User: A tryptophan, the only one in its chain, stands out in this site on a Maribacter glycosyltransferase family 9 protein. How does the nanobody meet it?

Target: MAGNKFLVIQQKMIGDVLNSTLICEHLKIHFPDATVHYVINEHTLPVVEGNPHIDKIILFKKEYKRSKIKFYKFLKDFKQEEYAAVIDVYCKTESNLISYFAKSKTKISYEKWYSKFIYTDLFRYSNSTDSELGLAVENRLLLLSPLIQNLK

Starting nanobody: QVQLQESGGGLVQPGGSLRLSCAASGRTFDIENFSWFRQAPGKEREFVAVALKFNIPTFYADSVQGRFTVSRDDAKNTVYLQMNSLKPEDTAVYYCAIELSTFDPSSYGYWGQGTQVTVSS

Here is the predicted structure of the unmutated complex.
Amino acid sequence: MAGNKFLVIQQKMIGDVLNSTLICEHLKIHFPDATVHYVINEHTLPVVEGNPHIDKIILFKKEYKRSKIKFYKFLKDFKQEEYAAVIDVYCKTESNLISYFAKSKTKISYEKWYSKFIYTDLFRYSNSTDSELGLAVENRLLLLSPLIQNLK
Amino acid sequence: QVQLQESGGGLVQPGGSLRLSCAASGRTFDIENFSWFRQAPGKEREFVAVALKFNIPTFYADSVQGRFTVSRDDAKNTVYLQMNSLKPEDTAVYYCAIELSTFDPSSYGYWGQGTQVTVSS
Repeated sequence: MAGNKFLVIQQKMIGDVLNSTLICEHLKIHFPDATVHYVINEHTLPVVEGNPHIDKIILFKKEYKRSKIKFYKFLKDFKQEEYAAVIDVYCKTESNLISYFAKSKTKISYEKWYSKFIYTDLFRYSNSTDSELGLAVENRLLLLSPLIQNLK
Repeated sequence: QVQLQESGGGLVQPGGSLRLSCAASGRTFDIENFSWFRQAPGKEREFVAVALKFNIPTFYADSVQGRFTVSRDDAKNTVYLQMNSLKPEDTAVYYCAIELSTFDPSSYGYWGQGTQVTVSS
């Protein structure tokens, strides 16, 4: 079922890559037939290898930063898939472009000056929290709110 | 630290053209995007245009779409705004802004001092 494929993007350091697998886990719990693709930078691969909540790891390679042609070819691959949702946790130029090229009716990320041109659902990134869950968890769960109601 | 210097503003007649430039200096390791904003007297600062990596894609505010073109020259760490078919309502101070690759998602980037554009007869 093509309607159960999700793209999650996190291109920060290994701690953020590991913590953002929470999104992958919740997608699997709430959509049992989900296929989850996770875009990460190549050097962070070891922290997610074997994770049961990720069906495909997509590596952003160092060469894409230095070659316009290789980067553009990489971006075009995302047009070949149809995603139920794109969840861009990173929200930087590279992931903005991946999200822009990806085929989906639902694209979720954080507010920036230009993000309204790319994403359908935008949330304010919080630097403080009133919750027991902690800041990192809250900011990530916020991105799931268009997909999952009453998320705990 | 990053410093931004705008230039190219001035007085122009309606229907005329101007080309703004903004050069970045200092710590310019990996600029995520160059953006242009403007602020008219008594109004809030508004988004005009953004150039992402490799100038693909570029986005524009509705009020300038089709008349303005943004482009970046990464070899010079410089962004340009070609403004054609200028109207009196384009009168404003124009600011460039950048985001560096290491910034937190809540970061707004660095801003220039601005350059005045005046469109009047």

Advisor: However plausible, all structures and binding effects here are computed, not measured. Numbering runs sequentially along each chain, not by an antibody scheme.

The binder's framework residues Phe37 and Trp111 rest against that tryptophan, Trp113. CDR2 covers the target's Tyr114 and a hydrophobic surface including Phe71, Leu97 and Tyr100, while CDR3 meets its Lys92, Lys112 and Tyr125.

User: Is the variant with Val50 to Ala, Leu52 to Ile and Tyr108 to Asn a weaker or stronger partner?

Advisor: Far weaker, by prediction, with no reliable pose. Binder Val50 and Leu52 both lie against target Tyr114, so trimming and reshaping them may loosen that fit.

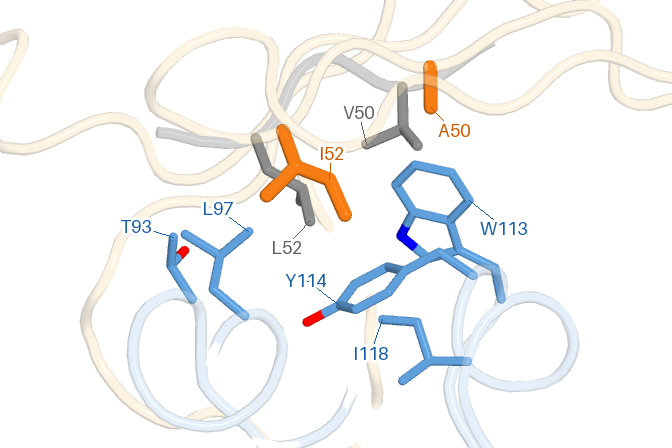
Val50 to Ala and Leu52 to Ile near target Tyr114, with old side chains gray, new ones orange and target residues blue. Throughout, dashed lines are the polar contacts of just the one model drawn; the text follows the consensus of the predictions, so the two can differ.

User: Would Val50 to Phe with Glu99 to Leu make the binder better?

Advisor: Probably not; it looks far worse and cannot be placed confidently. Leucine cannot keep binder Glu99's salt bridges to target Lys92 and Lys112, and phenylalanine may crowd target Tyr114.

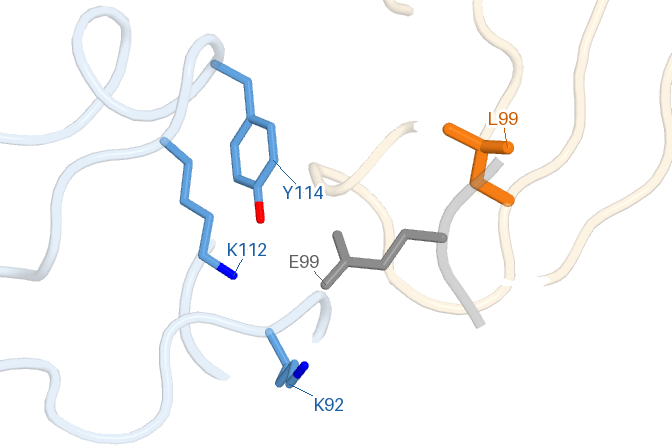
Glu99 to Leu beside target Lys92, Lys112 and Tyr114.

User: If I skip Asn33 to Tyr, Phe54 to Leu and Phe103 to Asp, do I miss a better binder?

Advisor: No, predicted binding falls sharply, leaving the pose uncertain. Asn33 in CDR1 only grazes target Thr93 and Tyr114, and a ring may not fit there. Binder Phe54 also gives up the ring that meets target Lys68 and Phe71.

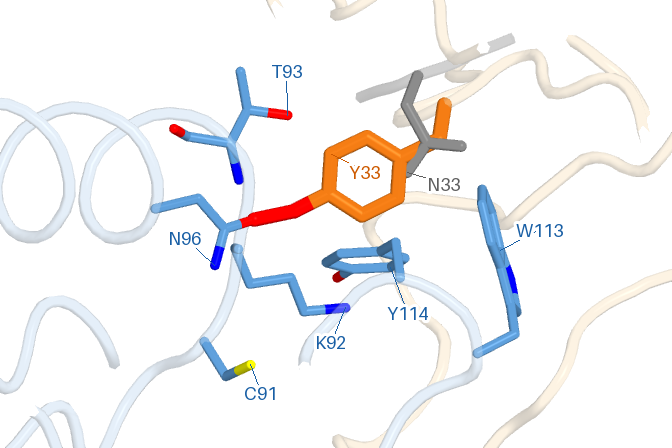
Asn33 to Tyr near target Thr93 and Tyr114.

User: Any binding benefit from Glu32 to Tyr with Leu52 to Met?

Advisor: None; the pair is a predicted liability. Methionine keeps target Tyr114 and adds Leu97, but tyrosine loses binder Glu32's hydrogen bonds to target Thr93. Binder Phe103's backbone bond to target Lys92 also goes, and these losses may outweigh the gains.

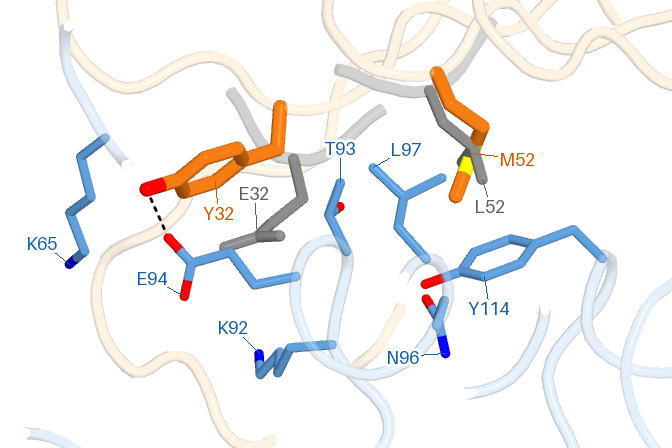
Glu32 to Tyr and Leu52 to Met near target Thr93, Leu97 and Tyr114.

User: Is the Leu52 to Ala, Leu100 to Pro variant weaker or stronger?

Advisor: Much weaker in the prediction, without a settled pose. Alanine removes most of a side chain touching target Tyr114, while proline may distort CDR3 near target Lys92.

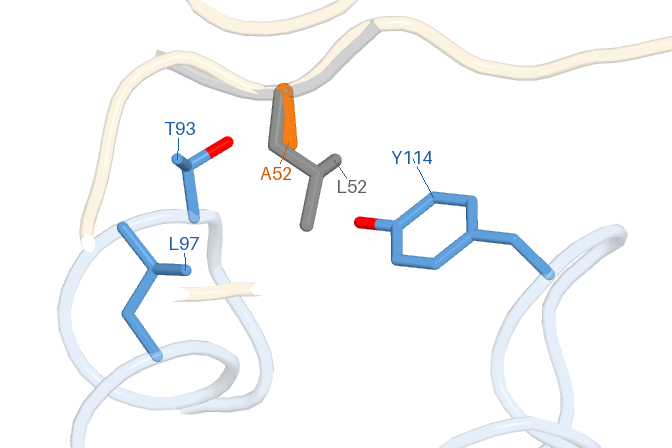
Leu52 to Ala, overlaid on the earlier pose, near target Leu97 and Tyr114.

User: Would Phe54 to Tyr with Phe103 to Ser improve things?

Advisor: Probably, yes; predicted binding improves, making this the best design so far. Tyrosine keeps a ring against target Phe71 and adds a hydrogen bond to target Glu94, plausibly through its hydroxyl. Binder position 103 bonds to target Lys92 through its backbone, which serine preserves. Both changes carry forward.

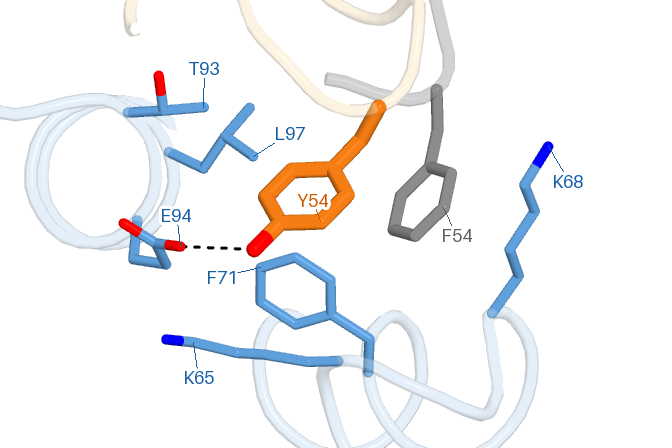
Phe54 to Tyr near target Phe71, Thr93 and Glu94.

User: Would dropping Leu52 to Phe with Ser106 to Ile mean missing a better binder?

Advisor: No, modelled binding declines. Phenylalanine still meets target Tyr114, isoleucine still meets target Tyr125, and binder Asp104 gains a salt bridge to target Lys12. The contacts don't explain the decline.

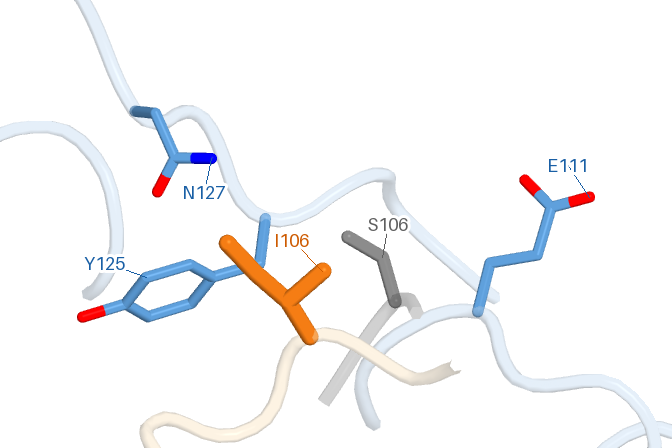
Ser106 to Ile near target Glu111, Tyr125 and Asn127.

User: Any benefit from Pro57 to Arg with Tyr108 to His?

Advisor: None; weaker binding is expected. Arginine keeps target Leu97 and hydrogen-bonds to target Tyr100, but histidine loses the contact binder Tyr108 now makes with target Trp113. That aromatic packing may matter more.

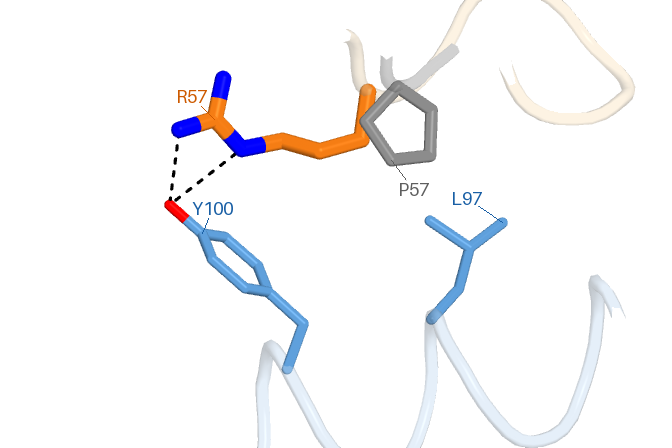
Pro57 to Arg beside target Leu97 and Tyr100.

User: Do Tyr54 to His, Pro57 to Phe and Asp104 to Tyr make a weaker or stronger partner?

Advisor: Weaker, the prediction suggests. The new phenylalanine reaches target Tyr100 and the new tyrosine stays on target Tyr125. Histidine, however, holds neither target Phe71 nor Glu94, which is the likeliest cost.

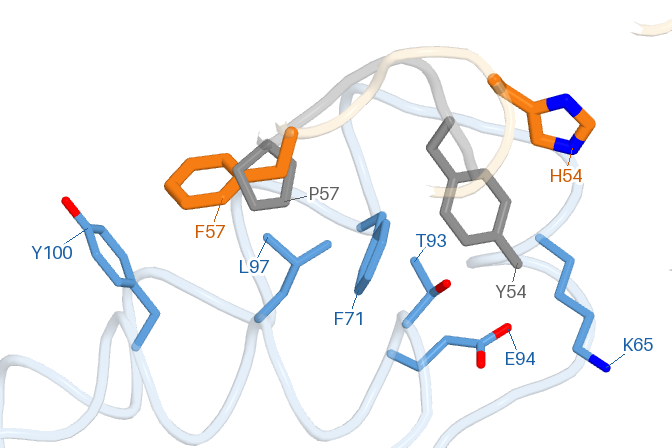
Tyr54 to His and Pro57 to Phe near target Phe71, Glu94 and Tyr100.

User: Would Asn33 to Leu with Tyr108 to Trp help?

Advisor: Probably not; computed binding is far worse, and no dependable pose emerges. Leucine removes a polar group near target Tyr114, and tryptophan may be too bulky against target Trp113.

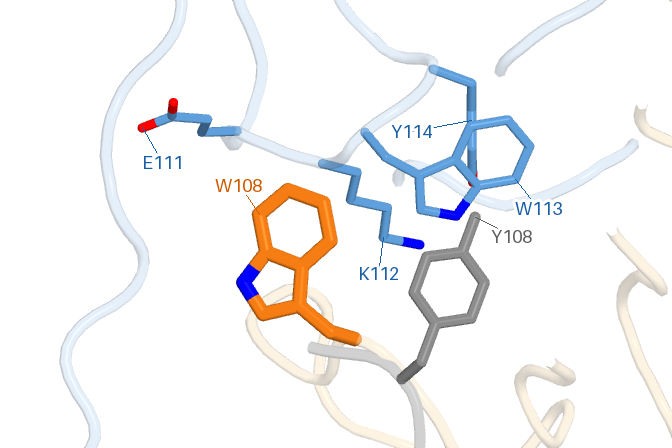
Tyr108 to Trp near target Lys112, Trp113 and Tyr114.

User: Suppose I leave out Val50 to Tyr with Leu52 to Tyr. Am I missing an improvement?

Advisor: No, predicted binding drops steeply. The new contacts are uncertain, but two large rings probably overfill the space where the smaller aliphatic side chains meet target Tyr114.

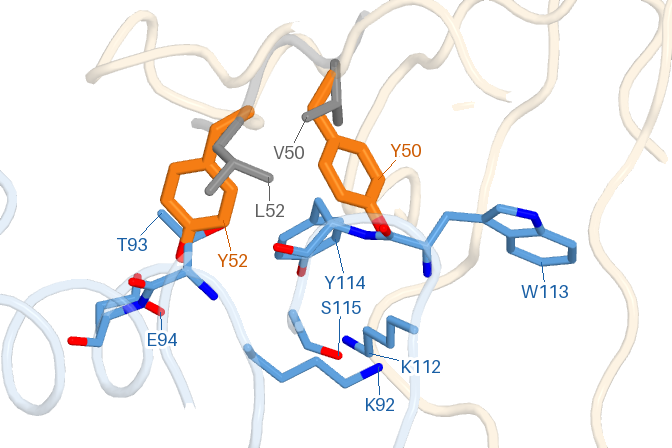
Val50 to Tyr and Leu52 to Tyr, overlaid on the earlier pose, near target Trp113 and Tyr114.

User: Any benefit from Asn33 to Asp, Pro57 to Leu and Ser101 to Leu?

Advisor: Yes, a predicted benefit, and all three join the best design so far. Aspartate turns a glancing contact with target Tyr114 into a hydrogen bond, as suits a carboxylate beside a phenol. Binder Leu57 spans target Leu97 and Tyr100, where proline reaches only Leu97, while binder Leu101 just brushes target Tyr90. No single change can take the credit.

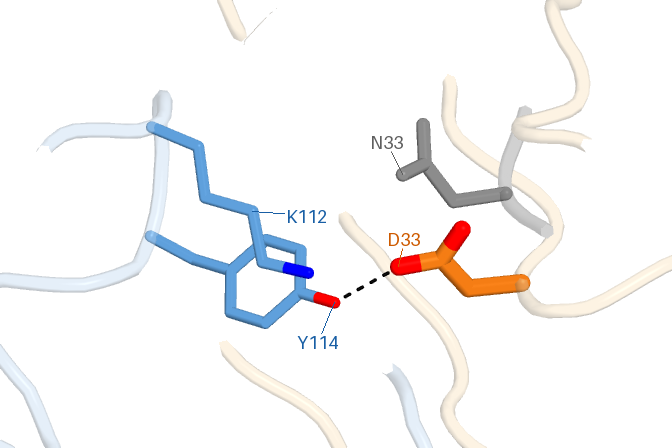
Asn33 to Asp beside target Lys112 and Tyr114.

User: Is the Leu52 to Met, Leu100 to Asp variant weaker or stronger?

Advisor: Stronger, by prediction, so it becomes the best design so far. Flexible methionine keeps target Leu97 and Tyr114 and adds Thr93 and Asn96. Aspartate retains a backbone hydrogen bond to target Lys92 and may complement its charge. The same methionine fares worse alongside Glu32 to Tyr, so context seems to matter.

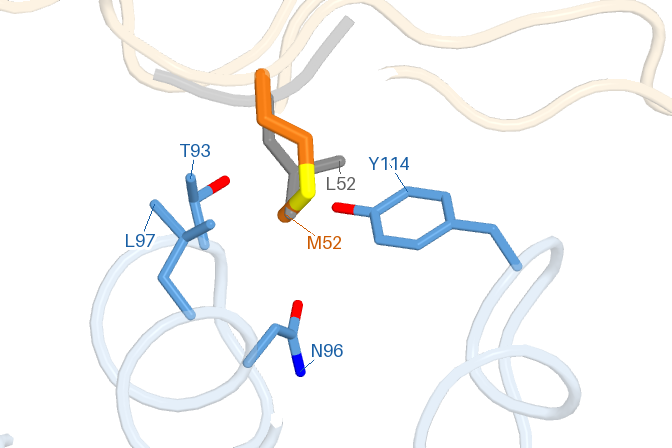
Leu52 to Met among target Thr93, Asn96, Leu97 and Tyr114.

User: Would Thr58 to Lys with Ser107 to Asp make it better?

Advisor: Probably not; predicted binding looks about the same, so neither is kept. Before and after, binder position 58 has no lasting target contact and position 107 only skims target Lys92.

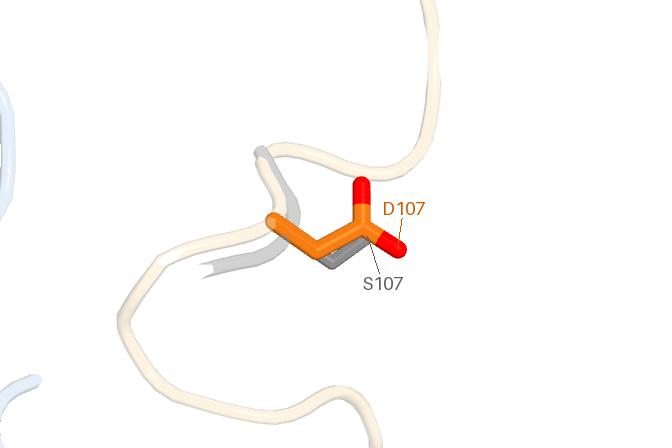
Ser107 to Asp, with no target residue close enough to draw.

User: Would passing over Glu32 to Asp, Ile56 to Ala and Pro105 to Phe cost me a better binder?

Advisor: No, it is expected to bind far worse. Aspartate hydrogen-bonds to target Thr93, but binder Ile56 covers target Phe71, Leu97 and Phe101, and alanine keeps only Leu97. Replacing the proline also loses target Cys91. Reduced hydrophobic packing is a plausible cause.

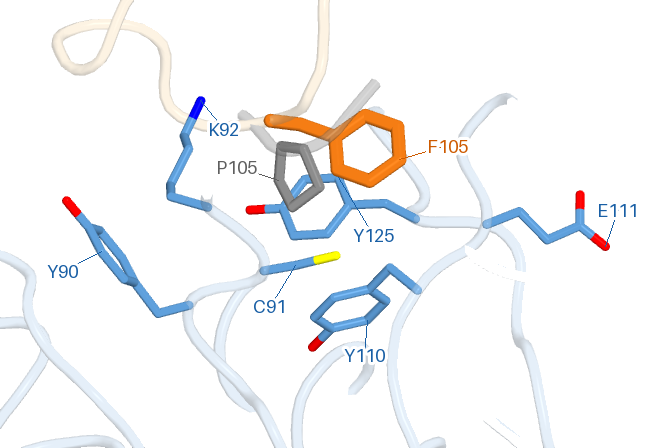
Pro105 to Phe near target Cys91, Tyr110 and Tyr125.

User: Any benefit from Ile56 to Arg with Leu101 to Ile?

Advisor: None; it is a large predicted liability, with no trustworthy pose. Arginine would bring charge into that same hydrophobic patch, and isoleucine's branching may disturb binder Leu101's present contact with target Lys92.

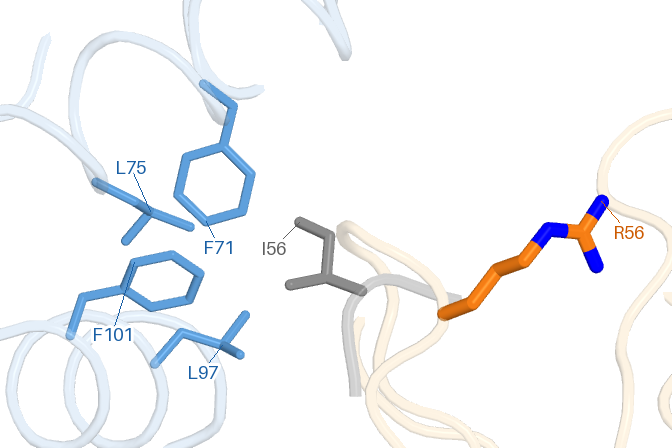
Ile56 to Arg, overlaid on the earlier pose, near target Phe71, Leu97 and Phe101.

User: Is Asp30 to Glu with Tyr54 to Leu weaker or stronger?

Advisor: Weaker, as modelled. Leucine still touches target Lys68 and Phe71, but lacks the hydrogen bonds binder Tyr54 now makes with target Lys65 and Lys68, which may explain it. Binder position 30 loses only a faint contact with target Lys65.

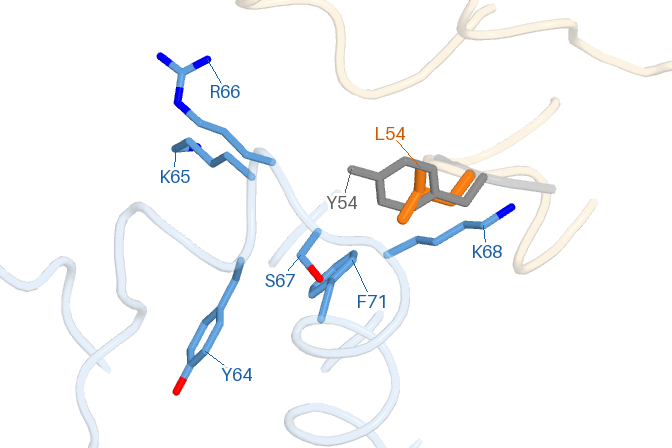
Tyr54 to Leu near target Lys65, Lys68 and Phe71.

User: Would Lys53 to Asp with Tyr108 to Phe improve the binder?

Advisor: Probably not; the prediction is far worse. The two positions still touch target Phe71 and Trp113 respectively, though CDR3 loses some contact with target Lys92 and Thr93. Aspartate may be repelled by nearby target Glu94, but the contacts don't explain so large a drop.

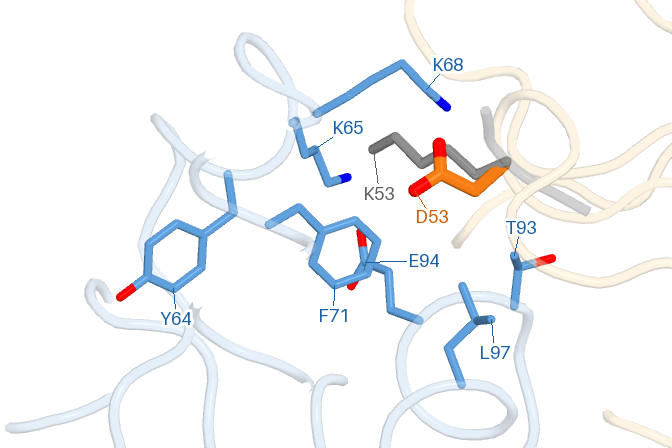
Lys53 to Asp near target Phe71, Thr93 and Glu94.

User: Which design is best overall?

Advisor: The one combining Asn33 to Asp, Leu52 to Met, Phe54 to Tyr, Pro57 to Leu, Leu100 to Asp, Ser101 to Leu and Phe103 to Ser. It is predicted to bind far better than the start, with a confidently modelled interface.

Final nanobody: QVQLQESGGGLVQPGGSLRLSCAASGRTFDIEDFSWFRQAPGKEREFVAVAMKYNILTFYADSVQGRFTVSRDDAKNTVYLQMNSLKPEDTAVYYCAIEDLTSDPSSYGYWGQGTQVTVSS

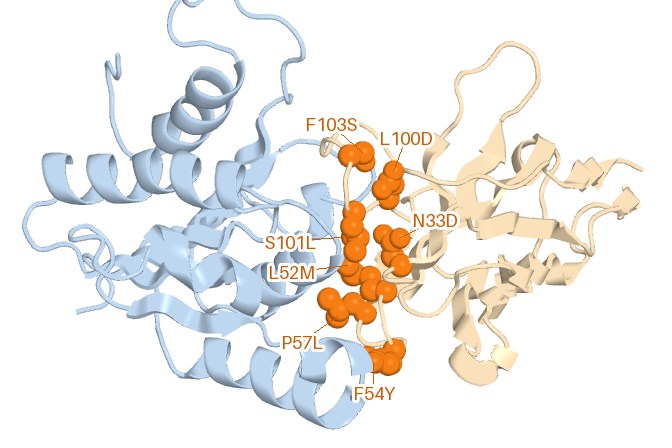
The final complex, with the target pale blue, the binder pale orange and changed side chains as orange spheres.

User: So what does this target want from a binder?

Advisor: The predictions favor close hydrophobic packing edged with hydrogen bonds, though the changes come in groups, so each preference is an inference.

Around target Tyr114, they favor compact Val50, flexible Met52 and hydrogen-bonding Asp33 on the binder. The target's Phe71, Leu97, Tyr100 and Phe101 surface suits the binder's aliphatic Ile56 and Leu57, flanked by its Tyr54 and Phe59. Target Trp113 takes aromatic partners: binder Phe37, Phe47 and Tyr108. In CDR3, acidic Glu99 pairs with target Lys112, backbone hydrogen bonds hold target Lys92, and binder Pro105 fits against target Tyr110 and Tyr125.

On the binder, the predictions argue against rings or alanine at 50 and 52, bulky hydrophobic residues at 33, a small or charged residue at 56, an acid at 53, and replacing Tyr54, Glu99 or Tyr108.